The target is a Roadblock/LC7 domain-containing protein from a Nitrosopumilaceae archaeon.

Target sequence: MLSLLPAQITETLDKECAKWLKRSNVIFIRVLNPLGRPVSGGFKDKAPKMSKEREKTLFSQLRLDSTMRKEFNEYLGELDYTIAKRKKMTVISVPITDYLVVVAVKNEENAKKLAEKLIIKFGKIFA

Starting binder: MTEEDKRLVAELDKERAEVLEAYRAVDKIAIKKDEEDENLEAETMILLNEYEALQDAIAKVIFG

Backbone model:
Amino acid sequence: MLSLLPAQITETLDKECAKWLKRSNVIFIRVLNPLGRPVSGGFKDKAPKMSKEREKTLFSQLRLDSTMRKEFNEYLGELDYTIAKRKKMTVISVPITDYLVVVAVKNEENAKKLAEKLIIKFGKIFA
Amino acid sequence: MTEEDKRLVAELDKERAEVLEAYRAVDKIAIKKDEEDENLEAETMILLNEYEALQDAIAKVIFG
């Protein structure tokens, strides 16, 4: 049984995600629960359209990948973030607790710096 | 690793693959629904917990 986030935490997540969406190069930001369902964030108004089913599939796959990568934590250490550079955009994934923060950006020069900022901002919210 | 450890890992990995297949099947059904289905979400979460438990068991055999 999947627990719901306290309303105060959800409101804080919504405010932080809204700040990220104001960045000119951000295409979307989502906070995903353990099953990959979005609990906060969204797409920028002019972002390319994707069907609801394809969007849910993408996020389910990204969150499941985070679980599968834990297999090697004892040897490699815990995963801080991943950066996937795609031809159209860069996708940054940051696991925090059992949640996943996902940000897609265009023309990003320093994805590592964005990932570190995500860790700080969202890590404080889930603390 | 001993040969017994290798056999145990192979058995756990087989179970993990079966759980993952079940997880993907239930999750695919849950994703297609317009509204959240609490029973499907609970089943999906149970399968995810089973997957993670098998992953931990494999890691303990391999890494001690």

All structures and effects on binding described here are predicted rather than measured, and may be mistaken.

The first mutant carries I29K in binder helix 1 and E36I in the loop between the helices, and the modelled interface improves. Neither position holds a steady contact with the target before or after, so the contacts do not explain the gain. Both swaps enter the working design.

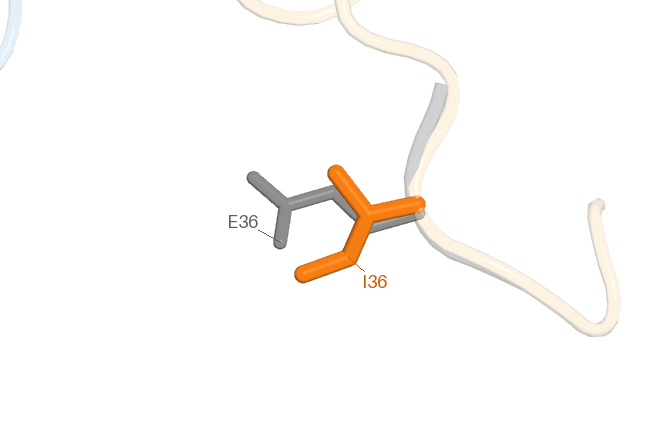
E36I, with no target residue near enough to draw; close-ups show old side chains in gray, new ones in orange and target residues in blue. Dashes in these pictures mark polar contacts in a single prediction; a bond that most other predictions lack is treated as absent in the text.

L48M and E52V, both in helix 2, are expected to reduce affinity sharply. L48 rests against target P34 and T67, whereas methionine keeps only T67. E52 also lies against T67, which the shorter valine hardly reaches. Thinner packing on this patch is a likely cause, and the working design keeps L48 and E52.

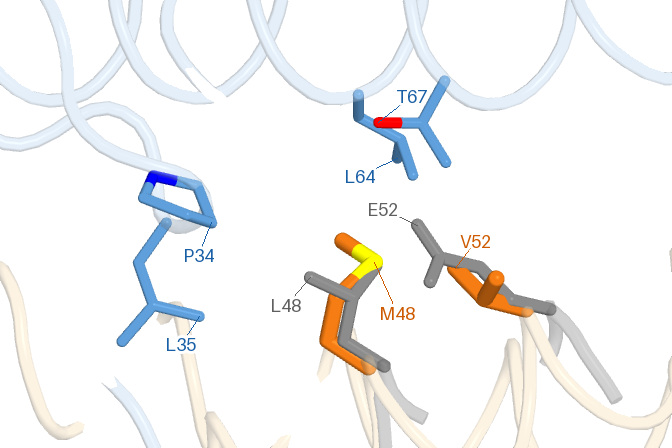
L48M and E52V with target P34, L35, L64 and T67.

Combining R16K in helix 1 with A59R in helix 2 is expected to enhance affinity. Lysine preserves the salt bridge to target E71. A59 only grazes target E71 and E74, while the long arginine lies against E74, where a positive charge should be welcome. Binder L20 and R24 gain packing on target M68 and L64 respectively. On the other hand, binder D13 comes close to the like-charged E71, M45 leaves target P34, and Q55 loses a hydrogen bond to the M68 backbone. Either swap could be responsible for the net gain, and both are kept.

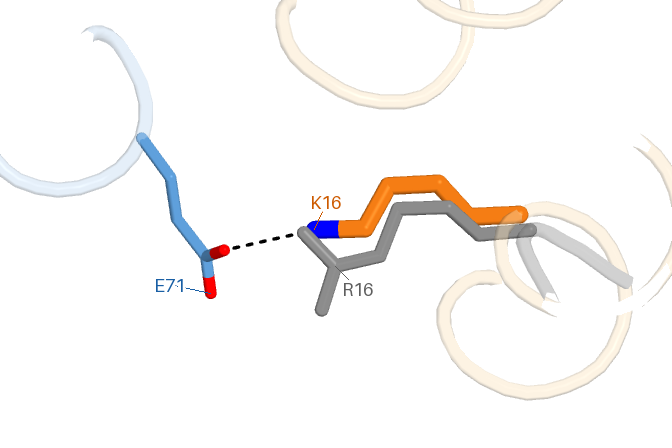
R16K beside target E71.

With Q55L and F63L in helix 2, the modelled interface deteriorates badly. Q55 hydrogen-bonds to the backbone of target T67 and packs against K70 and E71; leucine cannot make that bond and retains only E71. The F63 ring covers target E74 and Y75, but leucine reaches just E74. A new salt bridge from binder E52 to target K70 apparently cannot make up for these losses, and the swaps are dropped.

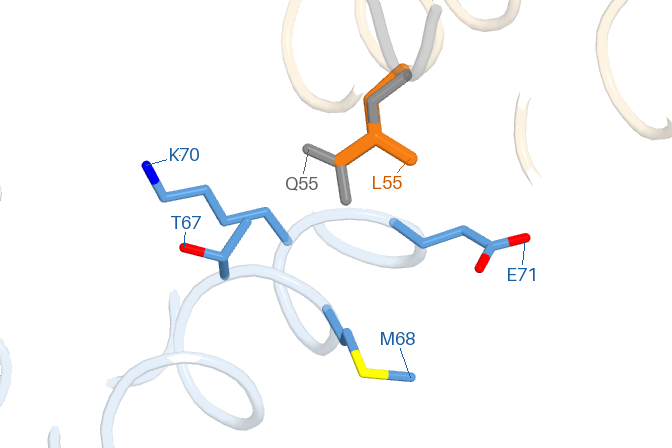
Q55L with target T67, M68, K70 and E71.

The mutant with D27N in helix 1 and R59L in helix 2 is expected to reduce affinity. D27 forms a salt bridge with target R37 and a hydrogen bond with S60. Asparagine hydrogen-bonds to both but has no charge to offer R37. Leucine at 59 gives up target E74 and only brushes K70 and E71. Each swap removes a charge that faces an opposite one, which may explain the decline. Neither is kept.

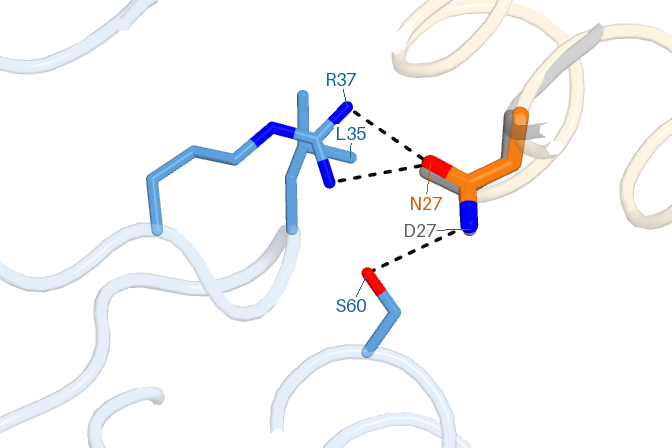
D27N with target L35, R37 and S60.

K16Y in helix 1, together with D34E in the loop, is expected to reduce affinity greatly. The mutant cannot be placed on the target with confidence, so its contacts are unknown. In the working design, which stays as it is, K16 pairs with target E71 and D34 scarcely meets target K56. The uncharged tyrosine cannot form a salt bridge, making it the likelier culprit.

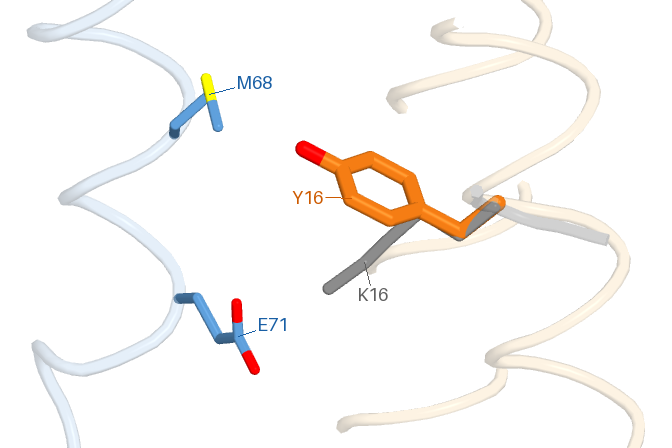
K16Y near target M68 and E71, with the mutant overlaid on the working design's pose.

Swapping in D27Y and K32R along helix 1 makes the modelled interface deteriorate severely, and no reliable binding geometry emerges. Tyrosine puts a large neutral ring where aspartate engaged target R37 and S60. Arginine retains the charge of K32, which lay against target E53, so it looks the milder change. Both are discarded.

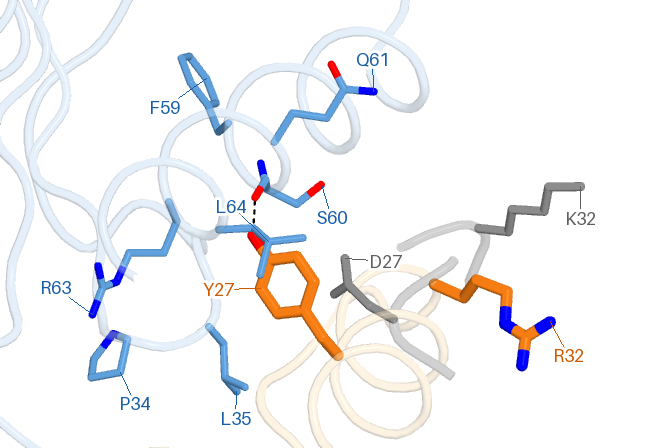
D27Y and K32R, with target residues including L35, S60, Q61 and L64.

A large drop in affinity is expected from L20M and Y23D in helix 1. The mutant's position on the target is uncertain. Before the swaps, L20 sits on target L64 and M68, and Y23 also leans on L64. Methionine is still hydrophobic, but a small charged aspartate is probably a poor cover for an exposed leucine. The working design is unchanged.

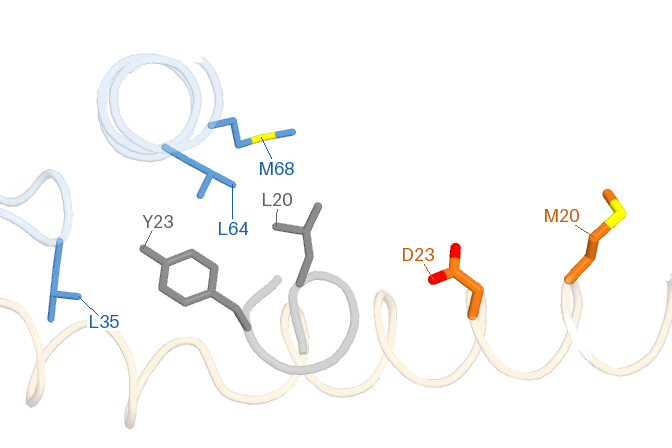
Y23D and L20M near target L35, L64 and M68, with the mutant overlaid on the working design's pose.

When Y23Q in helix 1 is paired with L48V in helix 2, the modelled interface deteriorates steeply, again without a trustworthy placement. Y23 had packed against target L64, and L48 against target P34 and L35. Glutamine is more polar than the ring it replaces and valine is shorter than leucine, so both plausibly take away hydrophobic cover. Neither is carried forward.

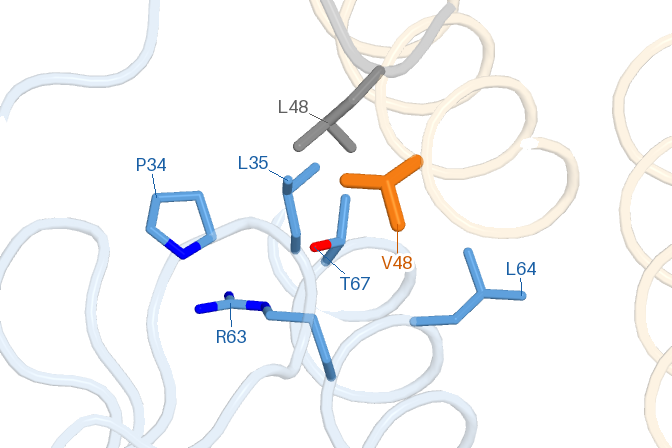
L48V with target P34, L35, R63, L64 and T67.

K16R in helix 1 and T44H in helix 2 are expected to reduce affinity substantially. Arginine still bridges to target E71. Histidine stays on target L35, as threonine did, and adds a hydrogen bond to R37. However, binder L20 loses target M68 and R24 loses target L64, contacts that first appeared in the mutant carrying R16K. This hints that lysine lets helix 1 seat better, although the bulkier histidine could also be at fault. K16 and T44 remain.

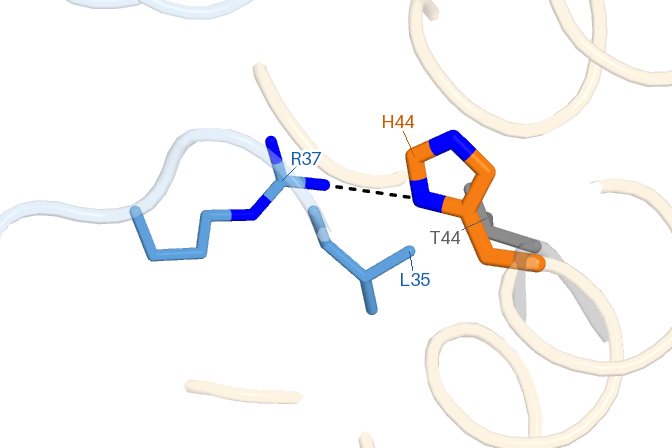
T44H with target L35 and R37.

For E41R and R59K, both in helix 2, the modelled interface deteriorates drastically and the binder finds no dependable position. E41 forms a salt bridge with target R37, so arginine here would presumably turn attraction into repulsion. Lysine at 59 keeps a positive charge for target E74 and seems less disruptive. The pair is set aside.

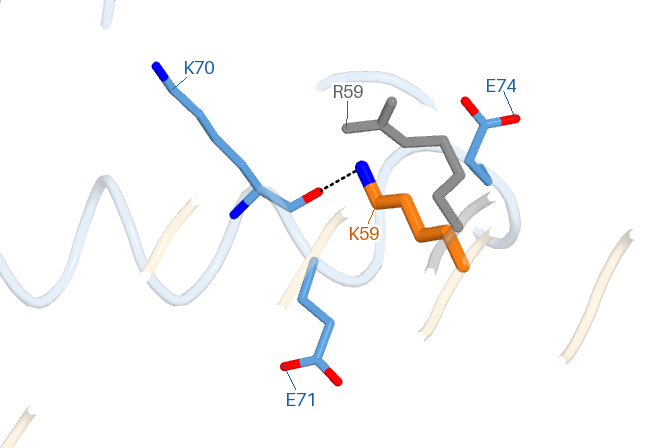
R59K with target K70, E71 and E74.

The mutant carrying R24F in helix 1 and L48I in helix 2 is expected to reduce affinity considerably. Phenylalanine packs on target L64, as arginine did. Isoleucine loses the hold that L48 had on target P34 and L35, and only skims L64 and T67, perhaps because it branches nearer the backbone. Elsewhere, binder Y23 gains a hydrogen bond to target S60, while L20 slips off M68. Neither swap is adopted.

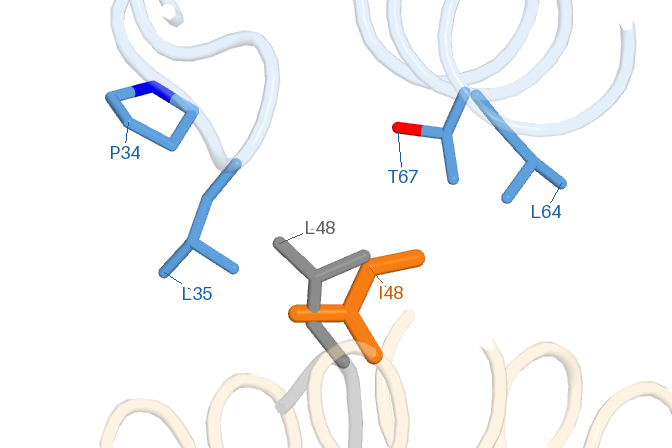
L48I with target P34, L35, L64 and T67.

R24I and D27F in helix 1 cause the modelled interface to deteriorate heavily, leaving no credible bound arrangement. Isoleucine could in principle take over the packing of R24 on target L64. Phenylalanine, though, can supply neither the salt bridge to target R37 nor the hydrogen bond to S60, so the loss of D27 is the more probable cause. The working design stands.

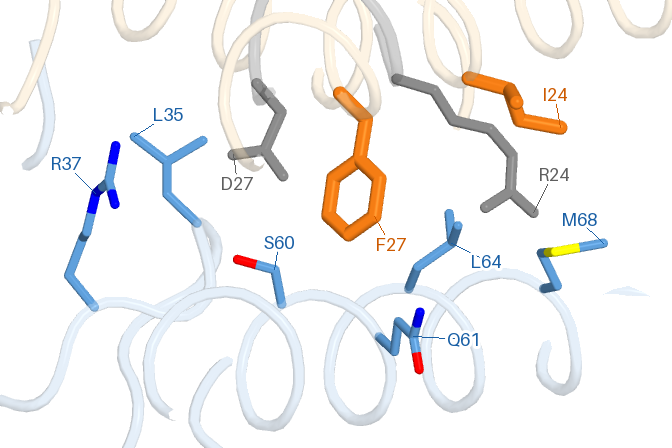
D27F and R24I, with target residues including R37, S60, L64 and M68.

K14E with R24K, both in helix 1, is expected to leave affinity about the same. Position 14 has no lasting target contact with either charge. Lysine at 24 lies against target L64 just as arginine does, suggesting that either long side chain will serve. Binder Q55 loses its packing on target E71 at little apparent cost. The swaps are not taken up.

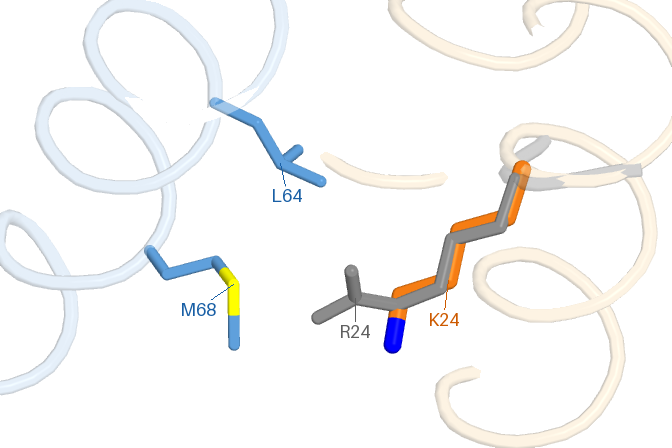
R24K with target L64 and M68.

Introducing Y51N and E52R into helix 2 is expected to reduce affinity by a wide margin. Where this mutant would sit is unclear. In the working design, Y51 spreads over target T67 and M68, and E52 adjoins T67. Asparagine is probably too small to replace the ring, and arginine may bring a positive charge near target K70. Both swaps are left out.

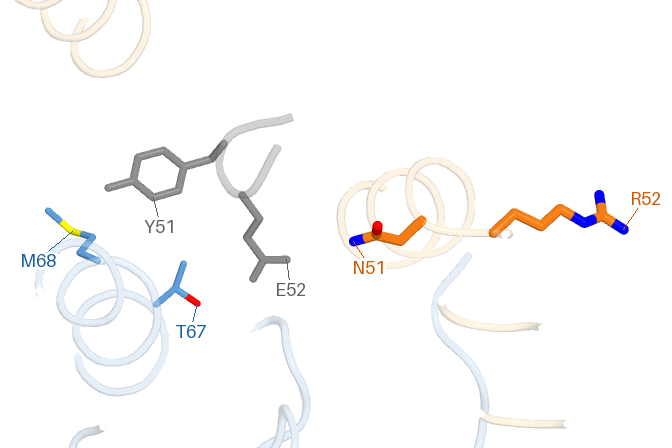
Y51N and E52R near target T67 and M68, with the mutant overlaid on the working design's pose.

With D13E in helix 1 and T44L in helix 2, the modelled interface improves. Glutamate at 13 remains near the like-charged target E71, so that mismatch persists. Leucine at 44 packs on target L35 as threonine did, but offers a larger, wholly nonpolar surface. Binder Y23 and E41 now also meet L35, while L48 leaves it, and binder I31 trades target T57 for E53. Better burial of L35 is a plausible explanation, though T44L is not tested alone. Both swaps join the working design.

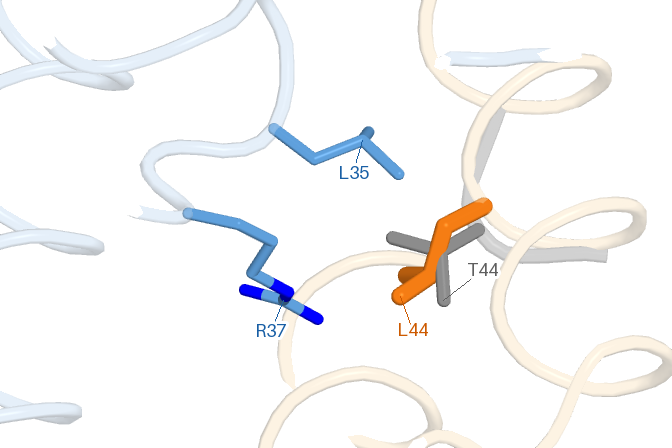
T44L with target L35 and R37.

L20W in helix 1 plus L48I in helix 2 is expected to reduce affinity strongly. Tryptophan contacts the same target residues as L20, L64 and M68, so its bulk brings no new partner. Isoleucine keeps target T67 but loses P34, and binder Q55 comes away from target K70. Both mutants containing L48I lose P34, which casts suspicion on that swap without isolating it. The two leucines stay.

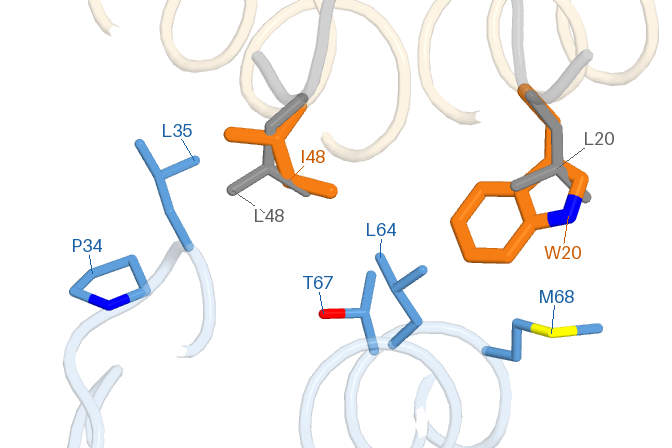
L20W and L48I with target P34, L35, L64, T67 and M68.

The modelled interface deteriorates sharply with D27T in helix 1 and E41F in helix 2, and no convincing complex is predicted. D27 and E41 each form a salt bridge with target R37; D27 also bonds to S60, and E41 packs against L35. The swaps remove both acids, probably leaving R37 without a countercharge, and are not retained.

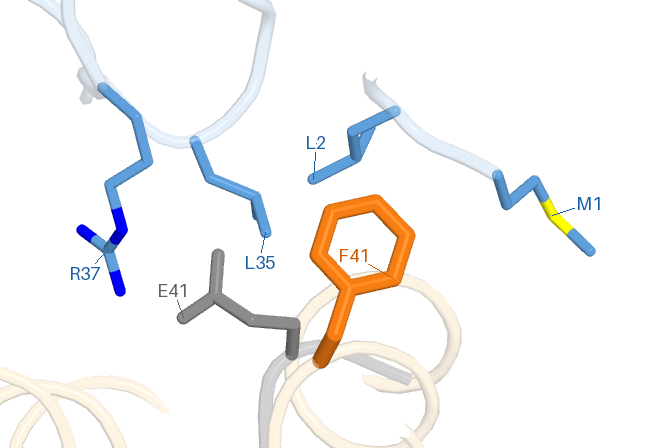
E41F near target M1, L2, L35 and R37, with the mutant overlaid on the working design's pose.

The best design overall carries D13E, R16K, I29K, E36I, T44L and A59R. Its interface is modelled with confidence, and its predicted affinity is far better than that of the starting binder.

Final sequence: MTEEDKRLVAELEKEKAEVLEAYRAVDKKAIKKDEIDENLEAELMILLNEYEALQDAIRKVIFG

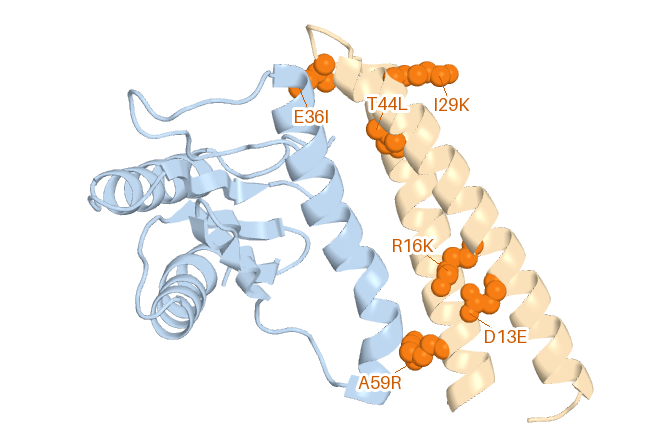
The final complex, with the target in pale blue, the binder in pale orange and side chains that differ from the start as orange spheres.

The predictions favor a binder that covers the target's nonpolar patches and matches the charges around them, although paired swaps leave each position's share uncertain. Target L64 and M68 suit leucine at binder position 20, aromatic rings at 23 and 51, and a long arginine or lysine at 24. Target L35 suits nonpolar neighbours such as binder L44 and M45. Leucine is preferred at 48, against target P34 and T67, since every mutant with methionine, valine or isoleucine there fares much worse.

Among the polar contacts, the models favor acids at binder positions 27 and 41 for target R37, with D27 also bonding to S60. Binder K16 and R59 supply positive charges for target E71 and E74. Q55 hydrogen-bonds to the target backbone at T67 and M68, E52 lies against T67, and F63 covers E74 and Y75. The changes to avoid, on these predictions, are neutralizing or reversing the paired charges, putting bulky rings in place of the acids facing R37, shrinking the aromatic side chains, and giving up the backbone hydrogen bonds of Q55.